The target was a lipoprotein-related protein from Sphingopyxis: MVRMLALGLSALALSACATTGEAENQQFTVSGSIAYRERIALPPTAQIEVRLDDVSLADAPSRTIARQAFGADGRQVPIDFLLRFDRRQIDPRHSYAVSARITGDDGKLMFITDTRNSVDFEGVSEVAMGTLNLVMVR

The starting binder was a 67-residue minibinder: SPSERRRRVIEEFWGYPRPNGDHLEALRYLARRGLDPEERRELRERFRRRKPGGSAEIRRVILEALQ

Predicted starting complex, target first:
Amino acid sequence: MVRMLALGLSALALSACATTGEAENQQFTVSGSIAYRERIALPPTAQIEVRLDDVSLADAPSRTIARQAFGADGRQVPIDFLLRFDRRQIDPRHSYAVSARITGDDGKLMFITDTRNSVDFEGVSEVAMGTLNLVMVR
Amino acid sequence: SPSERRRRVIEEFWGYPRPNGDHLEALRYLARRGLDPEERRELRERFRRRKPGGSAEIRRVILEALQ
């Protein structure tokens, strides 16, 4: 007769504790909502894109740092967004801006942010931008 | 007024340093179709005198559309 000792159960309690704090400390977030003043309902199939771009150089294509693309899915403005990205992508000597666009089901632009929405990351890891205003361009 | 707001948008982007296709498409529409005649004429006169501060491509698109 062989007796087996059940000793293998103690190792499971600690694996969940190590992962949460450090990953979050390396992330920047930019949050807000988009809205427009025109009295036009979004088509249910409208597509929304919010981007954080490096806008430091004139006459060169902007470099996208972070992007969120999603459908309106029957929602109307204001519609929330959240950009999350690695803090190492930000150079404090560079200029950054958030823009948003809304396209219809035909793929054509309907709305775009109406100004440069500059973002300053100095001293903070979370930036709340409030409402980004868009203008109809169609 | 909607026209005055669109004029201010065009002025905001005049100095924008990094154009993209969306900005150019939007500015072409706003300058060409988005303004009342008075706002359009006033903007054309103002931009004729203004020293460029941003992207050459944005300046070209706006000035062409305002003609």

Nothing here was measured; every structure and every effect on binding is a prediction.

## Mutant 1: F13L, N20S

In the starting binder, which served as the first template, F13 on helix 1 lay against target D114, while the loop residue N20 only grazed target R51. When F13L and N20S were applied, predicted binding went down sharply. No reliable bound arrangement emerged, so the template was kept. Leucine may have filled the ring's space poorly, but either mutation could have been responsible.

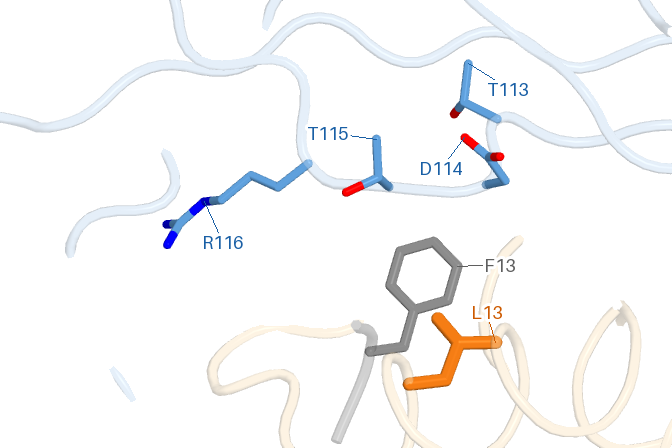
F13L beside target D114 and T115, with the old side chain in gray, the new one in orange and target residues in blue. Here and below, any dashes link polar atoms that lie close in one sampled model; some don't hold up in repeat predictions, and the text doesn't count them.

## Mutant 2: R5K, R18A, D22E

Binder R5 on helix 1 formed salt bridges with target E38 and D114, as D22 on helix 2 did with target R101. From a binder loop, R18 hydrogen-bonded to the target backbone at D54, A60 and P61. Per the model, these mutations probably lowered affinity greatly, leaving the pose uncertain. Even swaps that preserve charge alter reach and geometry, which may have mattered here.

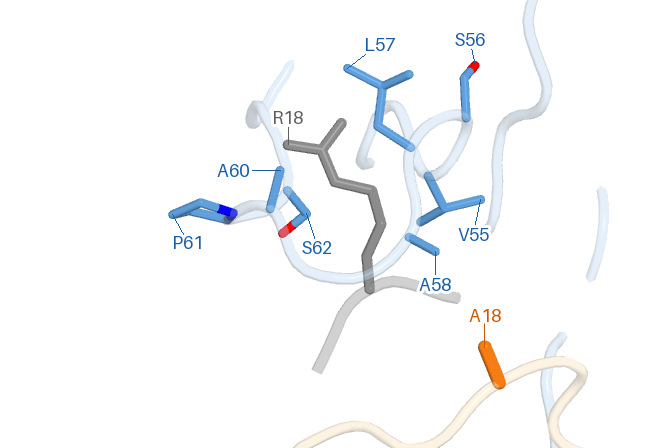
R18A, overlaid on the template's pose, near target V55, A60 and P61.

## Mutant 3: F13L, L30A, E57R

Binder F13 touched target D114, L30 on helix 2 met target V137, and E57 on helix 4 had no lasting target contact. Bearing these substitutions, the binder was predicted to bind far less strongly. It could not be placed confidently; shrinking two hydrophobic side chains may have loosened the interface or the fold.

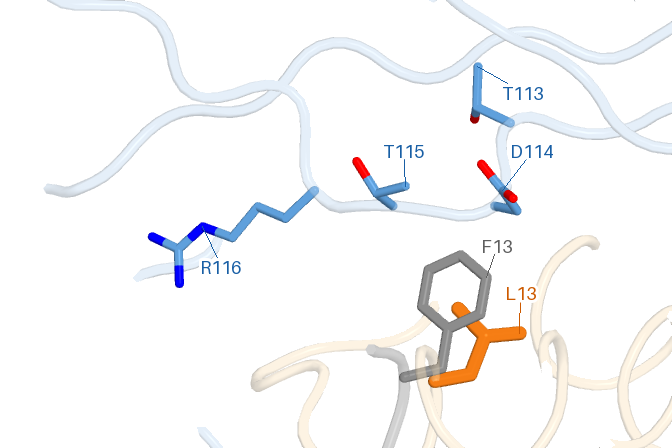
F13L beside target residues T113 through R116.

## Mutant 4: R5S, A26S

Besides its salt bridges, binder R5 contacted target V135 and the backbone of L134. A26 on helix 2 nestled against target I112 and V137. With both serines introduced, computed affinity fell steeply and no dependable pose remained. Serine was probably too short to replace arginine, or too polar for alanine's hydrophobic surroundings.

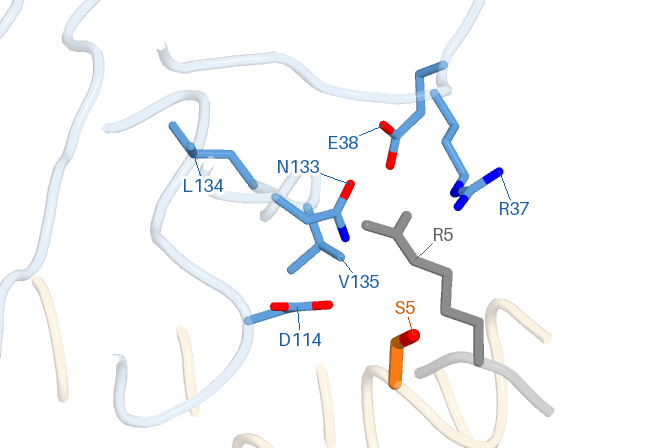
R5S near target E38, D114 and V135.

## Mutant 5: Y16V, D22V, S55R

In the binder's loops, Y16 rested on target R116 and S55 hydrogen-bonded to target D59, while helical D22 paired with target R101. Once these mutations were made, binding was expected to be much poorer. The new contacts were unresolved, but valine cannot form a salt bridge or match a ring's broad surface, both plausible costs.

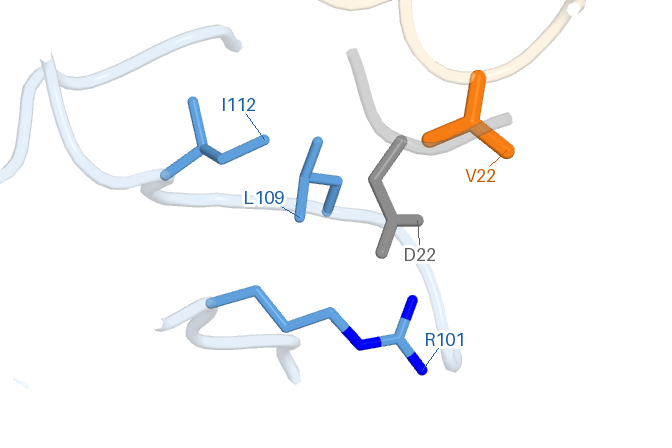
D22V, overlaid on the template's pose, near target R101, L109 and I112.

## Mutant 6: E12P, Y16L, Y29L

Binder E12 on helix 1 hydrogen-bonded to target T115, Y16 touched target R116, and Y29 on helix 2 covered target V137 and R138. Against the target, this mutant was predicted to perform far worse than the template, with no settled pose. Proline lacks the backbone hydrogen a helix uses and may have distorted helix 1, though losing the tyrosines could also have hurt.

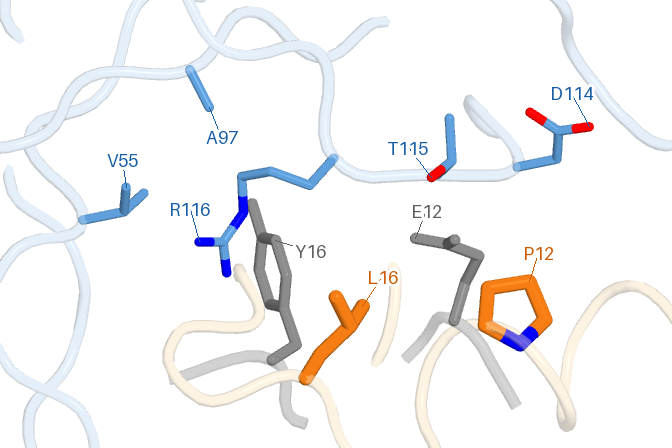
Y16L and E12P near target V55, T115 and R116.

## Mutant 7: F13R, A56M

Binder F13 leaned on target D114, and the backbone of A56 on helix 4 hydrogen-bonded to target D59. Applying F13R and A56M sent modelled binding down a long way. With no trustworthy complex to inspect, a misplaced charge at 13 and crowding at 56 were only candidate explanations.

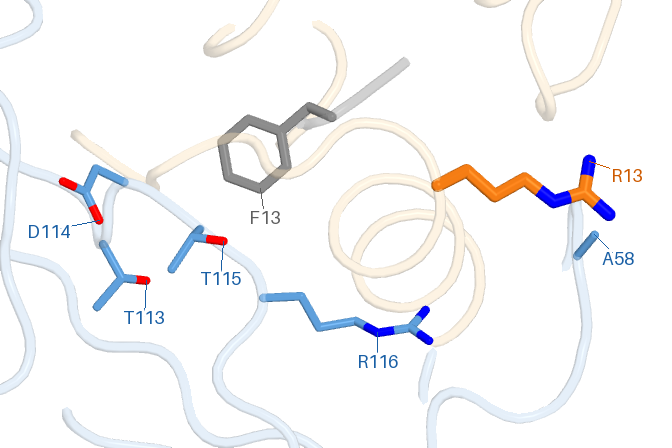
F13R, overlaid on the template's pose, near target D114 and R116.

## Mutant 8: D22V, H23Y

These neighbours on binder helix 2 contacted target R101 and I112, respectively. According to the model, the pair of mutations probably cut affinity severely. The binder's position was unclear, but removing the acid ruled out its salt bridge, and the larger tyrosine may have fitted badly.

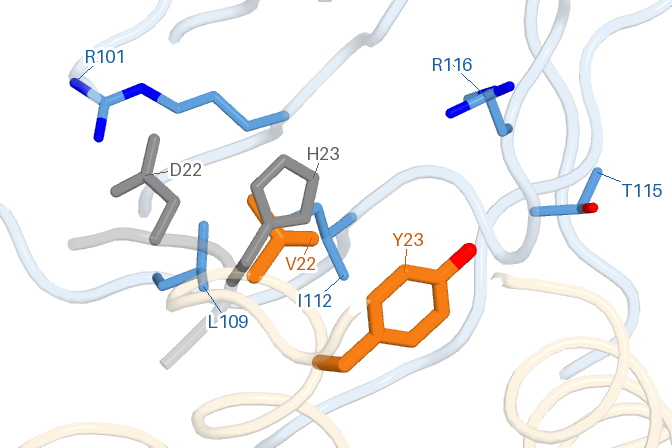
D22V and H23Y, overlaid on the template's pose, near target R101 and I112.

## Mutant 9: F13N, P17E

Binder F13 met target D114. The loop residue P17 sat against target A58 and R116 and shared a backbone hydrogen bond with target D59. Carrying both mutations, the binder bound much less strongly in the prediction and lacked a well-defined pose. Proline restricts the backbone, so replacing it may have slackened the loop, adding to any cost of losing the phenyl ring.

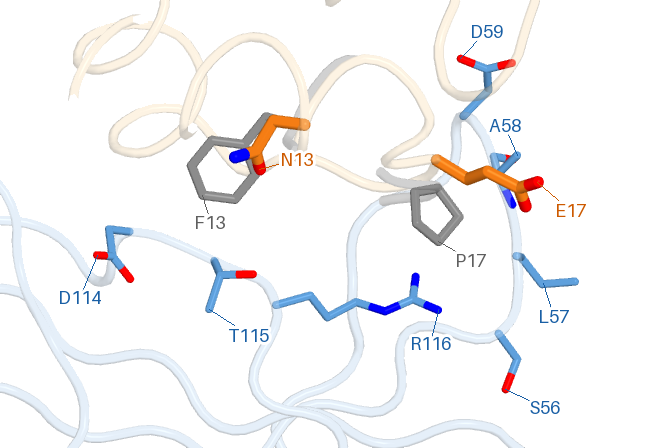
P17E and F13N, overlaid on the template's pose, near target A58, D59 and D114.

## Mutant 10: R5V, R18L

Binder R5 paired with target E38 and D114, and R18 lay along the target loop around A60, bonding to its backbone. With valine and leucine introduced, predicted affinity dropped heavily. No firm contacts could be assigned, but neither new side chain can hydrogen-bond, a likely handicap at these sites.

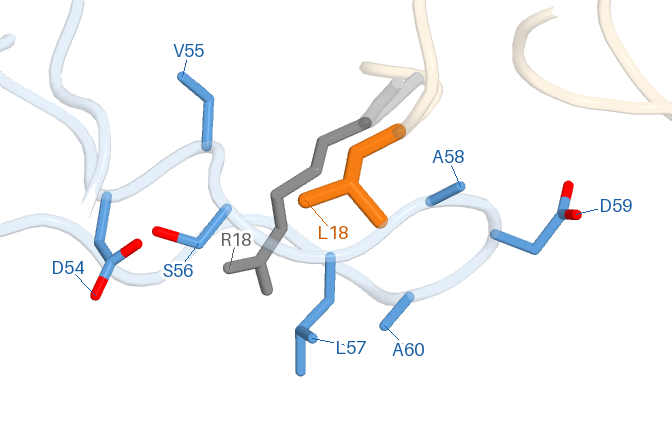
R18L, overlaid on the template's pose, beside target D54 through A60.

## Mutant 11: R5M, E25D

Binder R5 reached target E38 and D114, while E25 on helix 2 lay against target L109. With these mutations made, the model suggested far poorer binding and offered no convincing pose. Methionine kept much of the length without the charge, and aspartate kept the charge with less length; either loss may have counted.

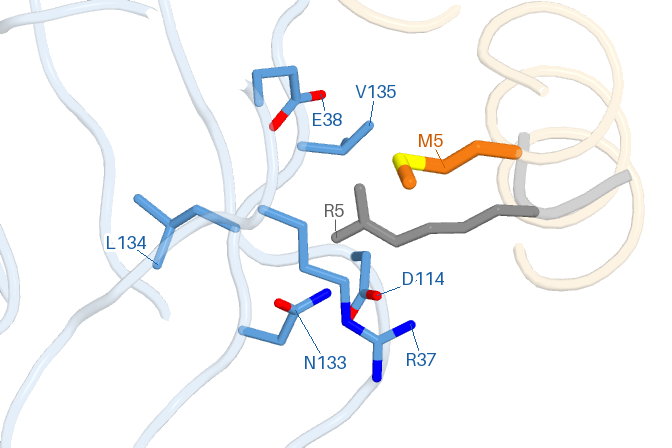
R5M near target R37, E38 and D114.

## Mutant 12: P17E, R18I, D22E

Binder P17 and R18 held the target loop around A58 and A60, and D22 paired with target R101. This mutant fared much worse than the template in predicted binding, and its placement was doubtful. A looser loop, lost hydrogen bonds or an overlong acid could each have contributed.

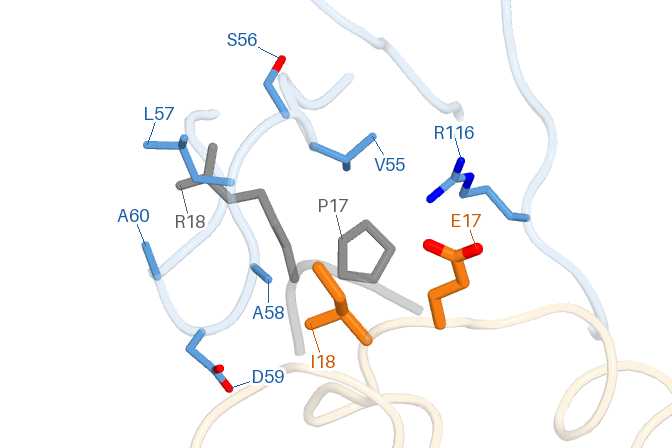
R18I and P17E, overlaid on the template's pose, near target A58, D59 and A60.

## Mutant 13: V9I, R18T, R33Q

Binder V9 on helix 1 touched target D114 and V135, R18 bonded to the target backbone at D54, A60 and P61, and R33 on helix 2 had no persistent target partner. When all three mutations were applied, predicted binding went up greatly, and this mutant became the template.

The pose shifted. Binder I9 now met target V135 and V137, T18 hydrogen-bonded to the backbone of target A58 and A60, and Q33 stayed out of steady contact. Binder R8 took over the salt bridge to target D114 from R5. R5 also lost its bond to target L134, but it moved away from the like-charged target R37 and reached target M136.

Isoleucine's extra carbon plausibly suited the two valines, while threonine's hydroxyl could bond to the loop at short range. No single mutation could be given the credit.

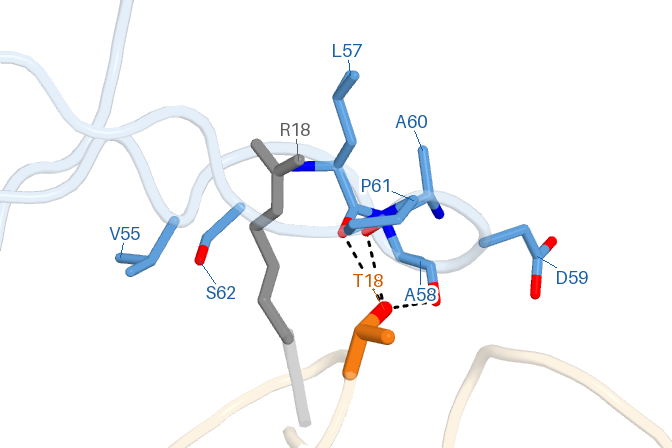
R18T beside target A58, D59 and A60.

## Mutant 14: R5I, E12Y, G54Y

In the new template, R5 rested on target V135 and M136, E12 hydrogen-bonded to the backbone of target T115 and R116, and loop residue G54 brushed target A58 and D59. Per the model, these mutations probably reduced affinity drastically, so they were dropped. No clear pose formed; the bulky tyrosines may have crowded the interface, or isoleucine may have lacked arginine's reach.

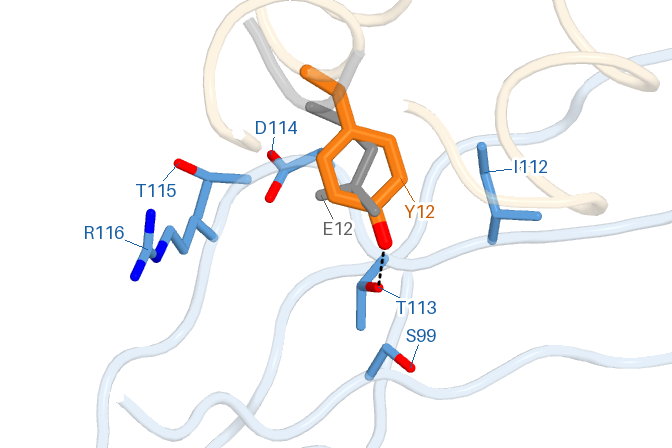
E12Y near target T113, D114 and T115.

## Mutant 15: Y29E, Q33E

Binder Y29 lay across target V137 and R138, whereas Q33 had no stable target contact. Bearing two new glutamates, the binder was expected to bind far more weakly. Its contacts could not be established, but any attraction to target R138 apparently failed to make up for the ring's packing.

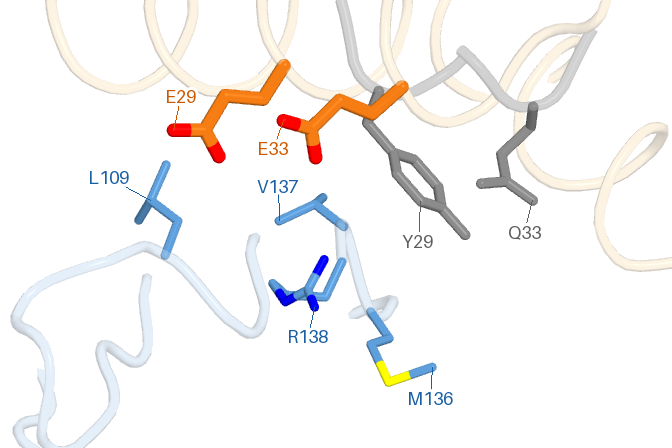
Y29E and Q33E near target V137 and R138.

## Mutant 16: E11N, P17Y, Y29D

Binder E11 on helix 1 skimmed target D114, P17 fitted against target L57 and A58, and Y29 covered target V137 and R138. With these mutations introduced, computed affinity fell a long way, leaving no credible pose. Losing proline's rigidity or the ring at 29 seemed likelier causes than the peripheral change at 11.

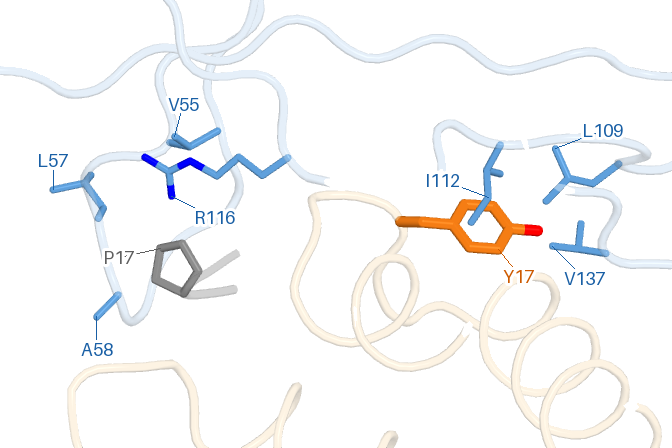
P17Y, overlaid on the template's pose, near target L57 and A58.

## Mutant 17: E12N, G53H

Binder E12 lay along target T113 to T115 and bonded to the backbone of T115 and R116. The binder's loop residue G53 scarcely reached target A58 and D59. Once E12N and G53H were made, binding was predicted to be better, and both were carried into the template.

N12 hydrogen-bonded to the backbone of target T113 and T115, and H53 touched and hydrogen-bonded to target D59. Elsewhere, binder D22 gained contact with target I112, and Y29 bonded to the backbone of target R138. Asparagine's amide both donates and accepts hydrogen bonds, which probably suited exposed backbone, while histidine supplied a side chain where glycine had none. Either or both may have produced the gain.

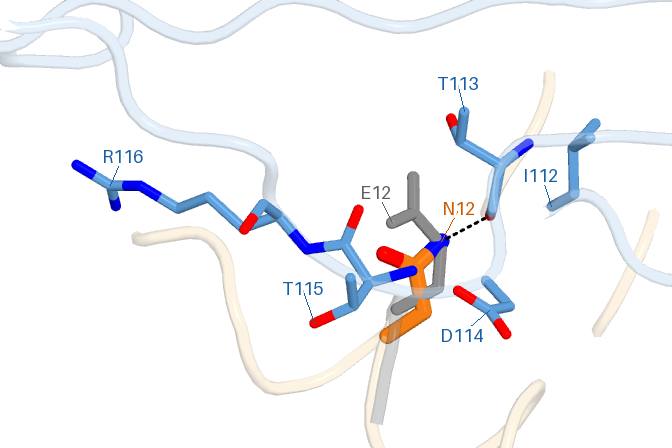
E12N beside target T113, D114 and T115.

## Mutant 18: F13L, N20S

The first mutant's pair returned in the updated template, where F13 no longer touched the target consistently and N20 still just grazed target R51. Against the target, this mutant was modelled to perform far worse than the template, without a reliable pose. Interface contacts did not explain the loss; one of these residues may have supported the binder's own shape.

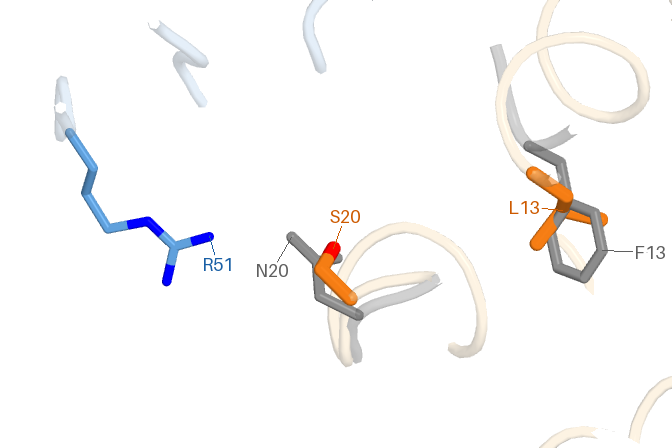
N20S and F13L, shown with target R51.

## Mutant 19: R5V, R8M, D22I

Binder R5 touched target V135 and M136, R8 on helix 1 formed a salt bridge with target D114, and D22 formed another with target R101. When these hydrophobic replacements were applied, predicted binding went down sharply, and the template stood. The pose was uncertain, but removing both salt bridges was a plausible cause.

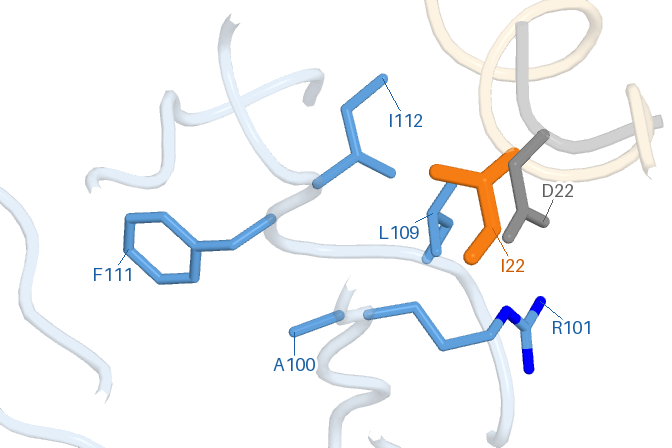
D22I, overlaid on the template's pose, near target R101, L109 and I112.

## The final design and what the target favors

The best design was mutant 17, which carried V9I, E12N, R18T, R33Q and G53H and was predicted to bind far better than the start: SPSERRRRIIENFWGYPTPNGDHLEALRYLARQGLDPEERRELRERFRRRKPHGSAEIRRVILEALQ

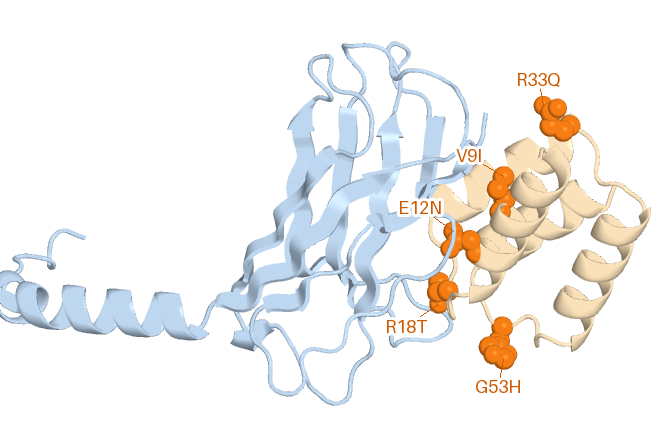
The whole final complex, with the target in pale blue, the binder in pale orange and side chains that differ from the start as orange spheres.

In this confidently modelled complex, the predictions favored nonpolar packing on target V135 through V137, supplied by binder I9, the small A26, the ring of Y29 and the long side chain of R5. They also favored complementary charges, with binder R8 facing target D114 and binder D22 facing target R101.

Along exposed target backbone, the favored designs used compact hydrogen-bonding side chains: N12 at target T113 and T115, and T18 at target L57, D59 and A60. Binder Y16 and P17 added packing on that same target loop, and H53 gave target D59 a polar partner.

The predictions disfavored every mutant that replaced binder R5, F13, Y16, P17, D22 or Y29, including those with conservative swaps, as well as those with proline or tyrosine at 12 or a nonpolar side chain at 18. Because mutations always came in groups, these are cautions about combinations, and no single residue was shown to be essential. Overall, the predictions favored keeping the salt bridges, rings and loop proline while refining the packing and hydrogen bonds around them.